# Mutations in a nanobody designed against CopR

The target was the transcriptional activator protein CopR from Burkholderiales, with the sequence: MHILLAEDDPALAESTARALRSQGWVVDHTPRGEPVPTSVKTDPYDLLILDIGLIGIDGFETLRRVREQGSTLPVLMLTARDAIEDRVHGLEMGADDYLVKRSRWPS

The starting binder was a 117-residue nanobody (VHH): EVQLVESGGGLVQPGGSLRLSCAASGGIPIIVGMGWFRQAPGKEREFVAAIRTILDETAYADSVKGRFTISADNSKNTAYLQMNSLKPEDTAVYYCAKFLGYLPGDWGQGTLVTVSS

Structure prediction before any mutation:
Amino acid sequence: MHILLAEDDPALAESTARALRSQGWVVDHTPRGEPVPTSVKTDPYDLLILDIGLIGIDGFETLRRVREQGSTLPVLMLTARDAIEDRVHGLEMGADDYLVKRSRWPS
Amino acid sequence: EVQLVESGGGLVQPGGSLRLSCAASGGIPIIVGMGWFRQAPGKEREFVAAIRTILDETAYADSVKGRFTISADNSKNTAYLQMNSLKPEDTAVYYCAKFLGYLPGDWGQGTLVTVSS
């Protein structure tokens, strides 16, 4: 599986990429949203993992651009917060799943 | 659309073990966040265990810590709940859930676990 990871926090990007690569997956990383639509269009990715809080264009705008070019690439959004409106907004923009970076599990 | 299928429930004596499976299909091609809830007759559905494979995080209800272990195999798109040292109070329908954030979103149909002599 070939994954594009868009995450501007170097420590989180490194730990996330390491966990994914330990599964035998290929992970390309960008700290910015701007190159993502082009990368998705030109390379055969299986999954986009996309931080909402990217510097420059944020994850929502990045997702909008990816979907606007007709891509159906599965998208997992990363967020630092678990706000209902952020989850609804991500799904309305065409995200497929949603992950809170520092989760607080039930109980 | 995500579909979740639980299996592995059954009748077991106190002190016994069972392993529940939850196979996921549809959605993104990895298990991001999955968990188990249970509902005993006449009681509210309660949290049992959860896992996030990307972040290598697990959580357990106090009542099952040390006895239950949650794991996942992304090559099979399946989460597991190993239940050891089972007690009669563990009797319930066990539901697999896919989390959206840390709130349960999609649910399986449930698998019955009965712990009885």
């Amino acid at each position: 599986m070939h994954i594009l990871l868009a995450e501007d926090d170097p420590a989180l990007a490194e730990s996330t990429a390491r966990a994914l690569r330990s599964q035998g997956w290929v992970v390309d990383h960008t700290p910015r949203g701007e190159p993502v639509p082009t990368s998705v269009k030109t390379d055969p990715y299986d999954l986009l993992i996309l931080d909402i809080g990217l510097i420059g264009i944020d994850g929502f705008e990045t997702l909008r651009r990816v979907r606007e070019q007709g891509s159906t690439l599965p998208v997992l959004m990363l967020t630092a917060r678990d706000a209902i409106e952020d989850r609804v907004h991500g799904l309305e923009m065409g995200a497929d799943d949603y992950l809170v970076k520092r989760s607080r599990w039930p109980s | 659309e995500v579909q979740l299928v639980e299996s592995g429930g059954g009748l077991v004596q106190p002190g016994g073990s069972l392993r529940l499976s939850c196979a996921a299909s549809g959605g993104i091609p990895i298990i991001v966040g999955m968990g188990w809830f249970r509902q005993a007759p006449g009681k509210e559905r309660e949290f049992v265990a959860a896992i996030r494979t990307i972040l290598d995080e697990t959580a357990y209800a106090d009542s099952v810590k040390g006895r239950f272990t949650i794991s996942a195999d992304n090559s099979k798109n399946t989460a597991y709940l190993q239940m050891n040292s089972l007690k009669p109070e563990d009797t319930a329908v066990y539901y697999c859930a896919k989390f959206l954030g840390y709130l349960p979103g999609d649910w399986g149909q449930g698998t019955l676990v009965t712990v009885s002599s």

The site on the target included a helical patch (L12, T16, A19, L20 and Q23) with neighboring W25, and largely hydrophobic strand residues (L47, L76, L78, Y98, L99 and V100). It also took in the charged target residues D82, R87, D96 and D97 and the terminal loop from K101 to S107.

All structures and binding outcomes described here were computed rather than measured. Numbering is sequential along each chain and follows no antibody scheme. Below, residues belong to the binder unless assigned to the target. Each round modified the running best, initially the starting design, for which no reliable bound pose was obtained.

Round 1. The I51T/E57V variant was predicted to bind the target worse than the starting design. In CDR2, a hydrophobic side chain became smaller and polar, and an acidic one became hydrophobic. Neither design could be placed reliably on the target, so contacts offered no explanation.

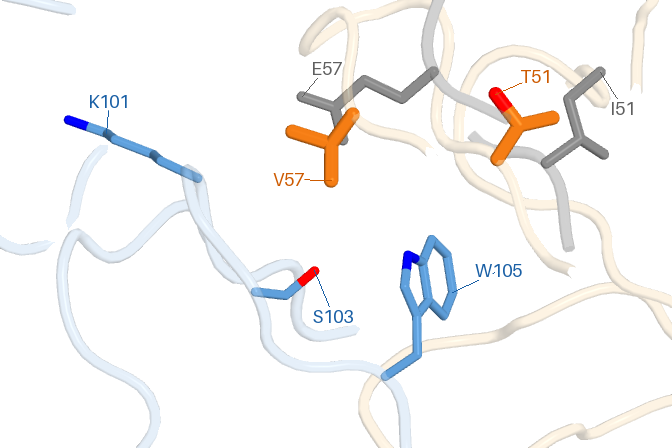
I51T and E57V with target K101, S103 and W105, showing old side chains in gray, new ones in orange and target residues in blue. The close-ups each come from a single predicted structure, whose polar contacts are dashed; the text goes by what most predictions agree on, which may be fewer bonds.

Round 2. G101F, when placed in the running best, shifted predicted binding unfavorably. It put an aromatic ring at a CDR3 position that had no side chain. The pose remained uncertain, leaving the cause unknown, and the starting design was retained.

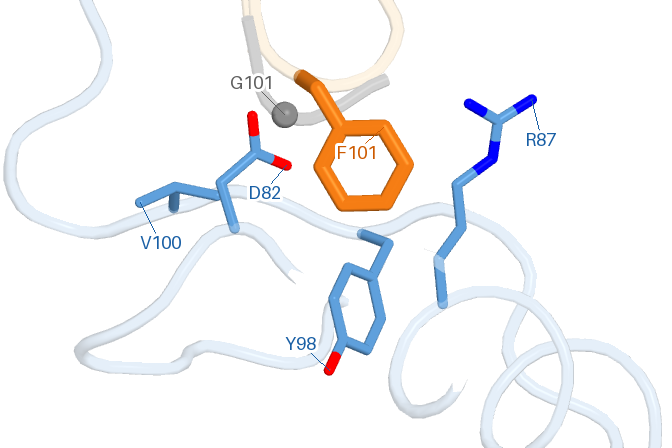
G101F with target D82, R87, Y98 and V100.

Round 3. The G33D/G101R variant kept about the same predicted affinity and was not carried forward. It did yield a pose, in which D33 in CDR1 lay against target L99 and R101 in CDR3 grazed target R87. Neither pairing, acid against leucine or arginine beside arginine, was chemically complementary, which may explain the lack of gain.

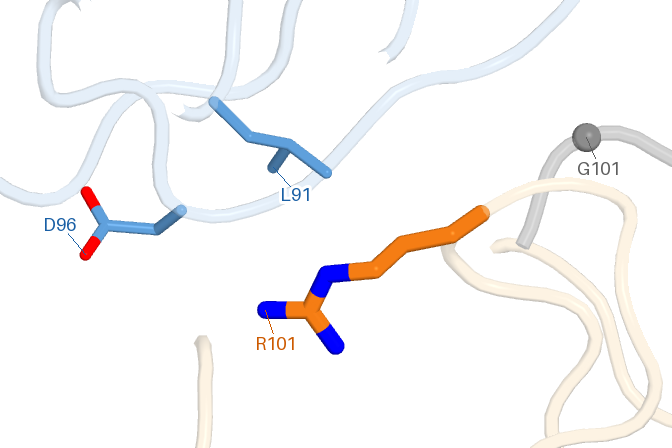
G101R with target L91 and D96, the old binder superimposed on the new pose.

Round 4. According to the structural model, I28L with R52Q increased binding, and this variant became the running best. Unlike its parent, it had a defined pose. L28 in CDR1 rested against target L47, P74, L76, D96 and D97, while Q52 in CDR2 met target L99 and W105. Leucine plausibly suited the nonpolar part of its patch, and neutral glutamine may have been easier to bury than arginine, but their contributions were not separated.

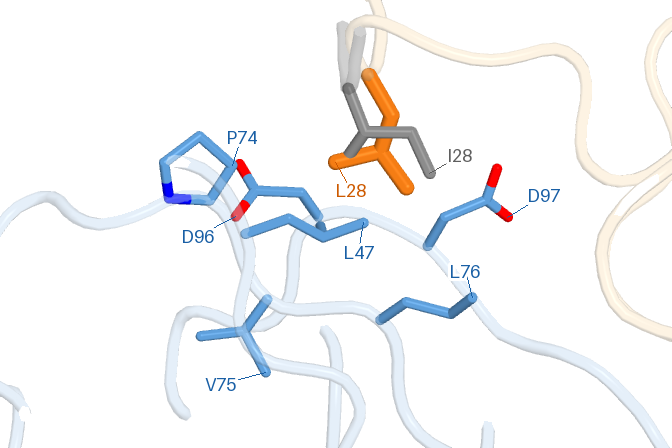
I28L with target L47, P74, L76, D96 and D97.

Round 5. The T53W/Y102D variant was predicted to bind better, and both mutations were kept. In CDR2, T53 had only brushed target Q23, whereas W53 covered target L20, Q23 and W25. In CDR3, D102 kept the tyrosine's packing with target S103 and R104 and its hydrogen bond to the latter's backbone, but gave up its other contacts. The broad indole surface offered a likely source of improvement, although either mutation could have contributed.

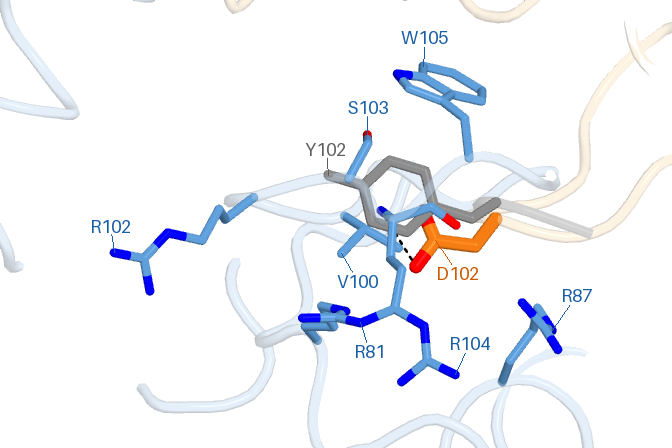
Y102D with target R87, V100, R102, S103, R104 and W105.

Round 6. L100F and D102Y, introduced into the running best, moved computed binding in an unfavorable direction. L100 in CDR3 had packed against target R87, D97 and Y98. F100 retained only the packing with target D97, while its backbone hydrogen-bonded to target R87. The restored Y102 touched target D82, V100 and R104 but lacked the aspartate's hydrogen bond to the target backbone. Either loss could have mattered, and neither mutation was kept.

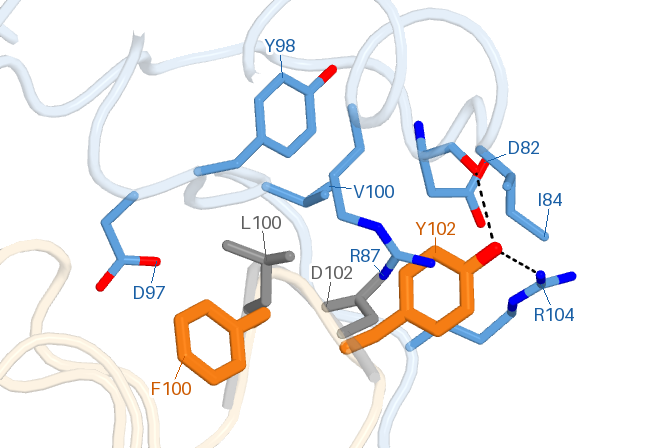
L100F and D102Y with target D82, R87, D97, Y98, V100 and R104.

Round 7. The L28G/L103K variant suffered a large loss of predicted affinity and was discarded. Glycine gave up the packing of L28 against target P74, L76, D96 and D97. In CDR3, K103 formed a salt bridge with target D82 but brought a positive charge close to target R87, which the leucine had simply rested against. Lost packing and charge repulsion were both plausible causes.

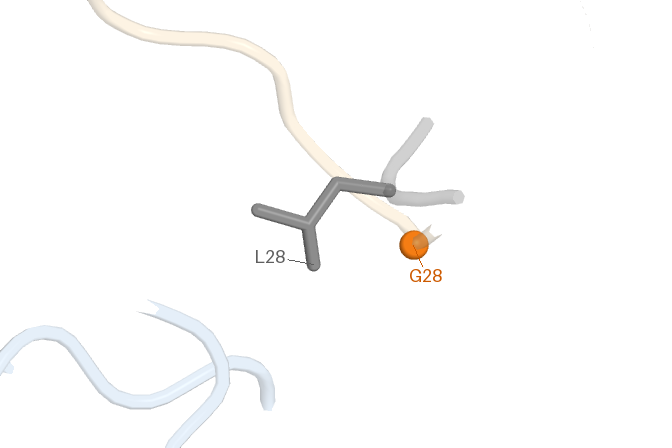
L28G, with the old binder superimposed on the new pose and no target residue near enough to draw.

Round 8. In the model, I51Y with D102V greatly decreased binding, and the running best stood. I51 had made only glancing contact with target W105, while D102 had engaged target S103 and R104. The variant could not be positioned with confidence, so its contacts were unknown. Valine's lack of a polar group or tyrosine's added bulk may have been responsible.

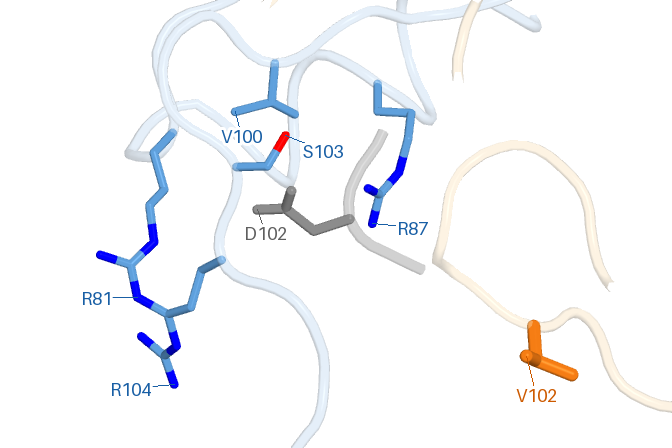
D102V with target R87, V100, S103 and R104, the variant superimposed on the earlier design's pose.

Round 9. The L55F/E57Q variant was predicted to bind better and became the running best. In CDR2, L55 had touched target L99 and K101, and the larger F55 also reached target L12, L78 and V100. Q57 preserved the glutamate's hydrogen bonding to target S103, added a bond to the backbone of target K101, and lay against target R102 and W105. Fuller hydrophobic packing and an amide able to donate hydrogen bonds could each have helped.

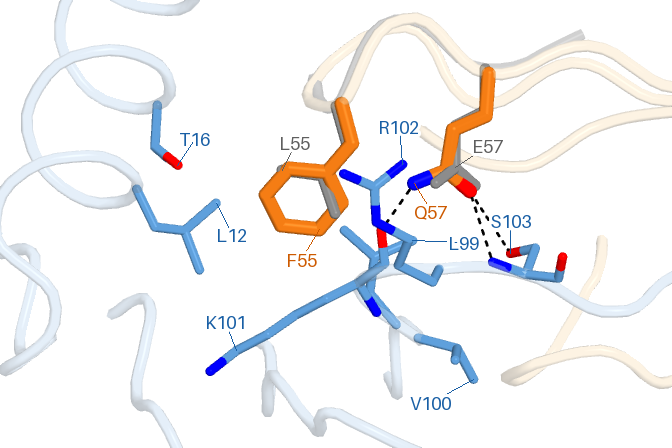
L55F and E57Q with target L12, L99, V100, K101, R102 and S103.

Round 10. Q57E and D102G, when placed in the running best, shifted predicted binding sharply for the worse and were dropped. E57 held on to target S103 but lost target K101, R102 and W105. D102 had packed along target V100, S103, R104 and W105 and hydrogen-bonded to that loop, whereas glycine merely skimmed target R104 and P106. Together, the mutations appeared to loosen the hold on the target's terminal loop.

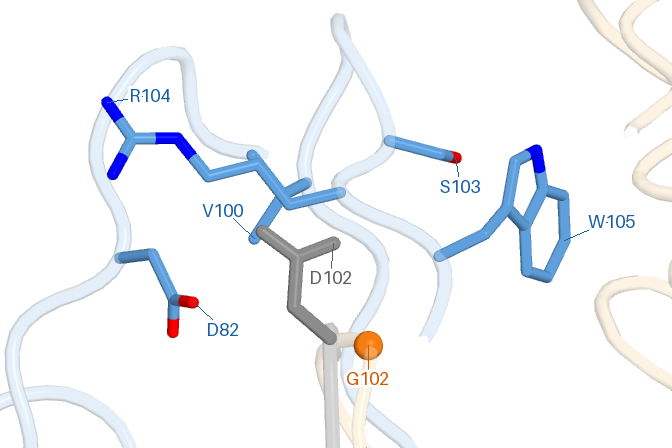
D102G with target D82, V100, S103, R104 and W105.

Round 11. The V32L/I51L variant lost predicted affinity and was not retained. L32 in CDR1 added target L76 to the existing contact with target L99, and L51, like isoleucine, scarcely reached target W105. Elsewhere, P29 lost target L47, W53 lost target L20, and I54 exchanged target L99 for target A19. These conservative mutations may therefore have disturbed neighboring packing.

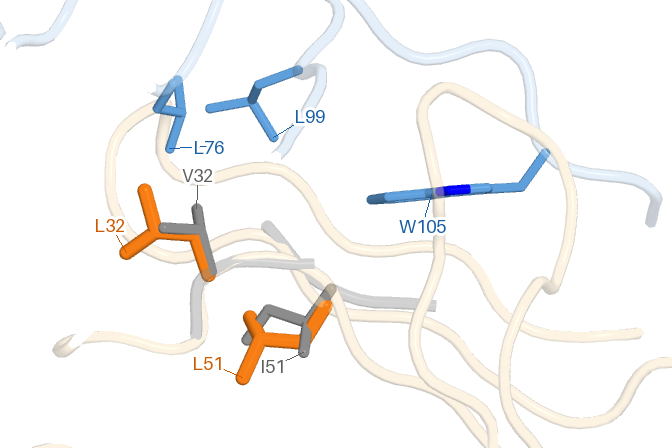
V32L and I51L with target L76, L99 and W105.

Round 12. According to the structural model, F55L with D102S decreased binding, leaving the running best unchanged. Leucine retained target L99 and K101 but no longer reached target L12, L78 or V100. S102 hydrogen-bonded to target D82 and the backbone of target R104, yet lost target V100, S103 and W105. Both smaller side chains covered less of the target, a likely reason for the decline.

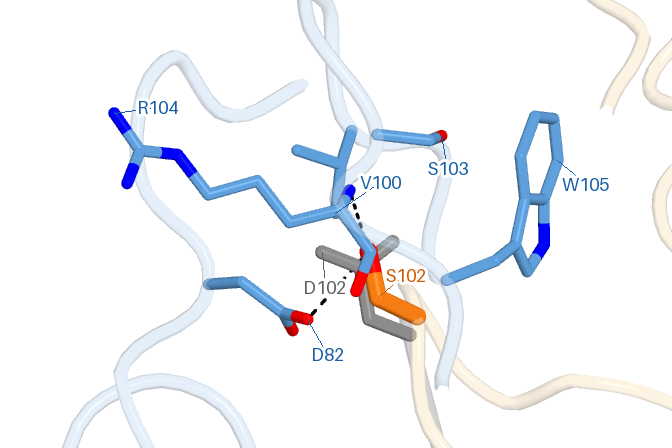
D102S with target D82, V100, S103, R104 and W105.

Round 13. The L100R/L103E variant was predicted to bind about as well as the running best and was not adopted. L100 had packed against target R87, L91, D97 and Y98, whereas R100 only grazed target L91, D97 and Y98. E103 made no persistent contact in place of the leucine's with target R87. Although L28 regained target P74, the contacts did not readily explain why the outcome held level.

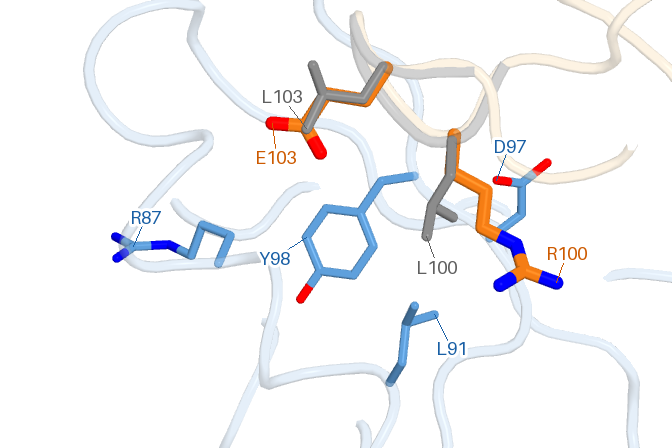
L100R and L103E with target R87, L91, D97 and Y98.

Round 14. Placing Q57E and D102S in the running best shifted computed binding unfavorably, and neither was kept. E57 lost the glutamine's hydrogen bonds and made only marginal contact with target K101, R102 and S103. S102 hydrogen-bonded to target D82 but no longer engaged the terminal loop. Bonding to target D82 apparently could not offset the combined losses along that loop.

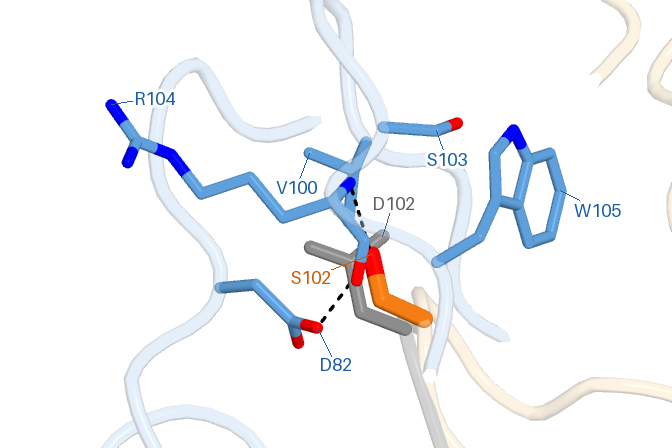
D102S with target D82, V100, S103, R104 and W105.

Round 15. The Q57E variant lost predicted affinity and was set aside. Glutamate still hydrogen-bonded to target S103, but the bond to the backbone of target K101 and the packing against target R102 and W105 disappeared. D102 also lost its hydrogen bond to target S103. This single mutation isolated a preference for glutamine, probably because its amide can donate a hydrogen bond to a backbone carbonyl, which a carboxylate cannot.

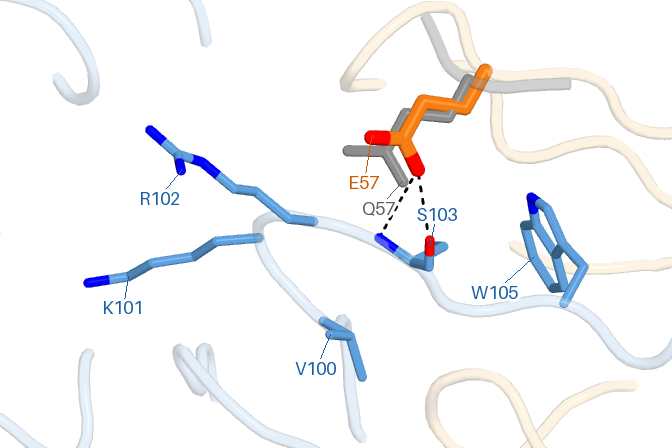
Q57E with target V100, K101, R102, S103 and W105.

Round 16. In the model, A50K with F55K severely decreased binding, and the pair was rejected. A50 in CDR2 had sat against target W105, and F55 against target L12, L78, L99, V100 and K101. No dependable pose emerged for the variant. Burying charged lysines against these mostly nonpolar surfaces was probably costly, although the share of each was unknown.

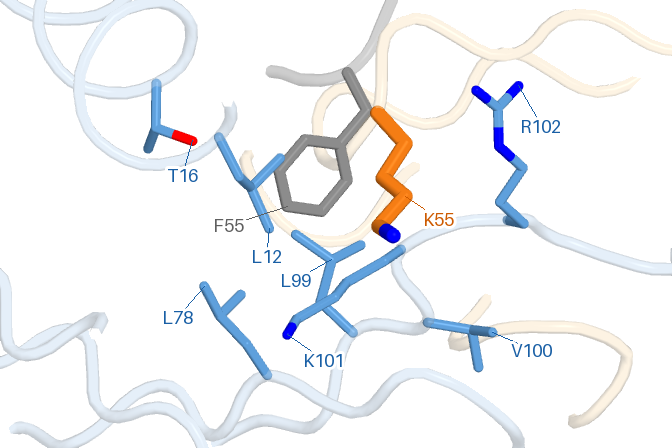
F55K with target L12, L78, L99, V100 and K101, the variant superimposed on the earlier design's pose.

Round 17. The L103E variant was predicted to bind better and became the running best. Glutamate lay against target R87, as leucine had, and neighboring D102 gained packing with target D82. A negative charge near the arginine was plausibly favorable, though no salt bridge was seen. The result suggested that L100R had cancelled this benefit in round 13.

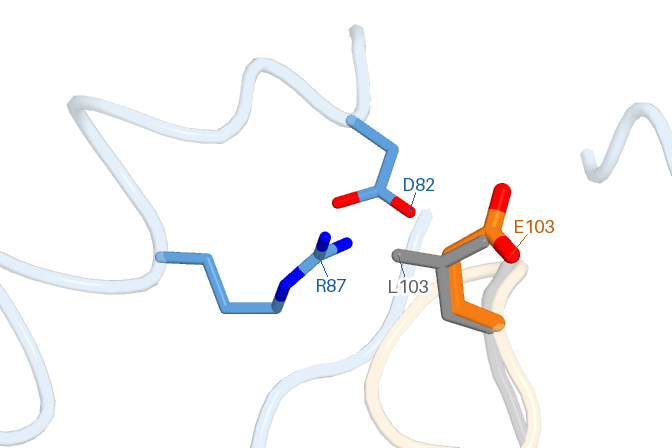
L103E with target D82 and R87.

Round 18. W53T and Q57E, when placed in the running best, caused a large unfavorable shift in predicted binding and were not kept. Threonine made no lasting contact where tryptophan had covered target L20, Q23 and W25. E57 lost the glutamine's hydrogen bonds and only brushed target S103 and W105. The drop exceeded that for Q57E alone, suggesting a contribution from W53, although the parent designs differed at position 103.

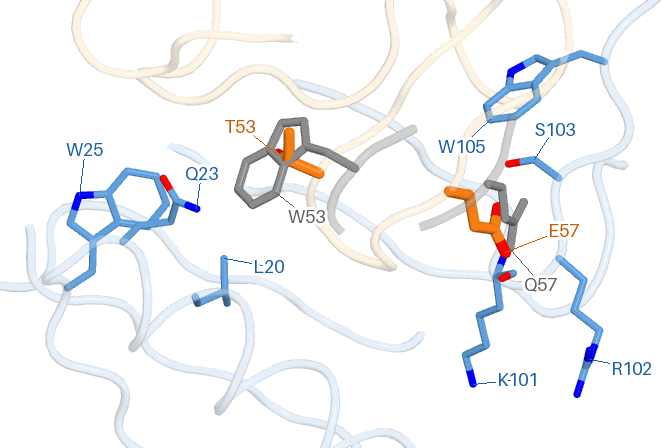
W53T and Q57E with target L20, Q23, W25, K101, S103 and W105.

Round 19. The D102G variant showed a large loss of predicted affinity and was discarded. Glycine preserved the backbone hydrogen bond to target D82 but lost the packing against target D82, V100, S103 and R104, along with the hydrogen bonds to target S103 and the target R104 backbone. These interactions apparently outweighed any repulsion between the aspartate and target D82. Greater CDR3 flexibility may have added to the loss.

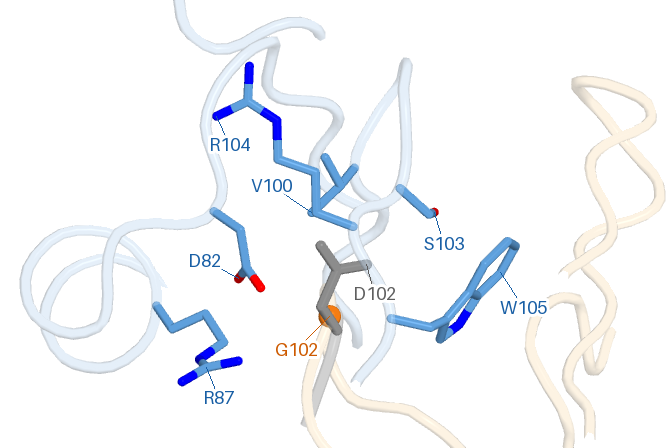
D102G with target D82, R87, V100, S103, R104 and W105.

The best design overall came from round 17 and carried I28L, R52Q, T53W, L55F, E57Q, Y102D and L103E. It was predicted to bind far better than the start, with moderate confidence in the modelled interface. Its sequence was: EVQLVESGGGLVQPGGSLRLSCAASGGLPIIVGMGWFRQAPGKEREFVAAIQWIFDQTAYADSVKGRFTISADNSKNTAYLQMNSLKPEDTAVYYCAKFLGDEPGDWGQGTLVTVSS

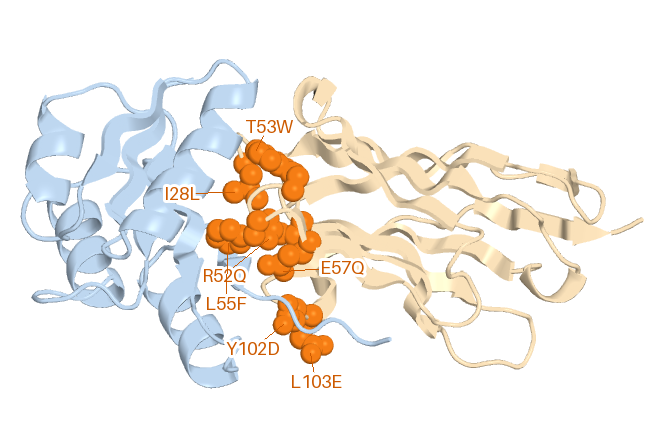
The final complex, with the target in pale blue, the binder in pale orange and side chains differing from the start as orange spheres.

Against the target's hydrophobic surface, the predictions favored large aromatic side chains in CDR2: W53 on target L20, Q23 and W25, and F55 on target L12, L78, L99 and V100. They also favored designs with leucine at 28 and 100 and glutamine at 52. None of these positions was mutated alone, so their individual roles remained inferences. Further packing came from P29 and I30 on target M1 and L47, and from F47, A50, Q52, A59 and F99 around target W105.

The most direct evidence concerned the polar part of the site, where single mutations could be compared. There the predictions favored glutamine over glutamate at 57 and aspartate over glycine at 102, both preferred residues hydrogen-bonding to the target's terminal loop, and glutamate over leucine at 103, beside target R87. They argued against an acid at 57 or removal of the side chain at 102. Less directly, through paired mutations, they argued against smaller residues at 28, 53 or 55, lysine at 50, 55 or 103, and replacement of V32, I51 or L100.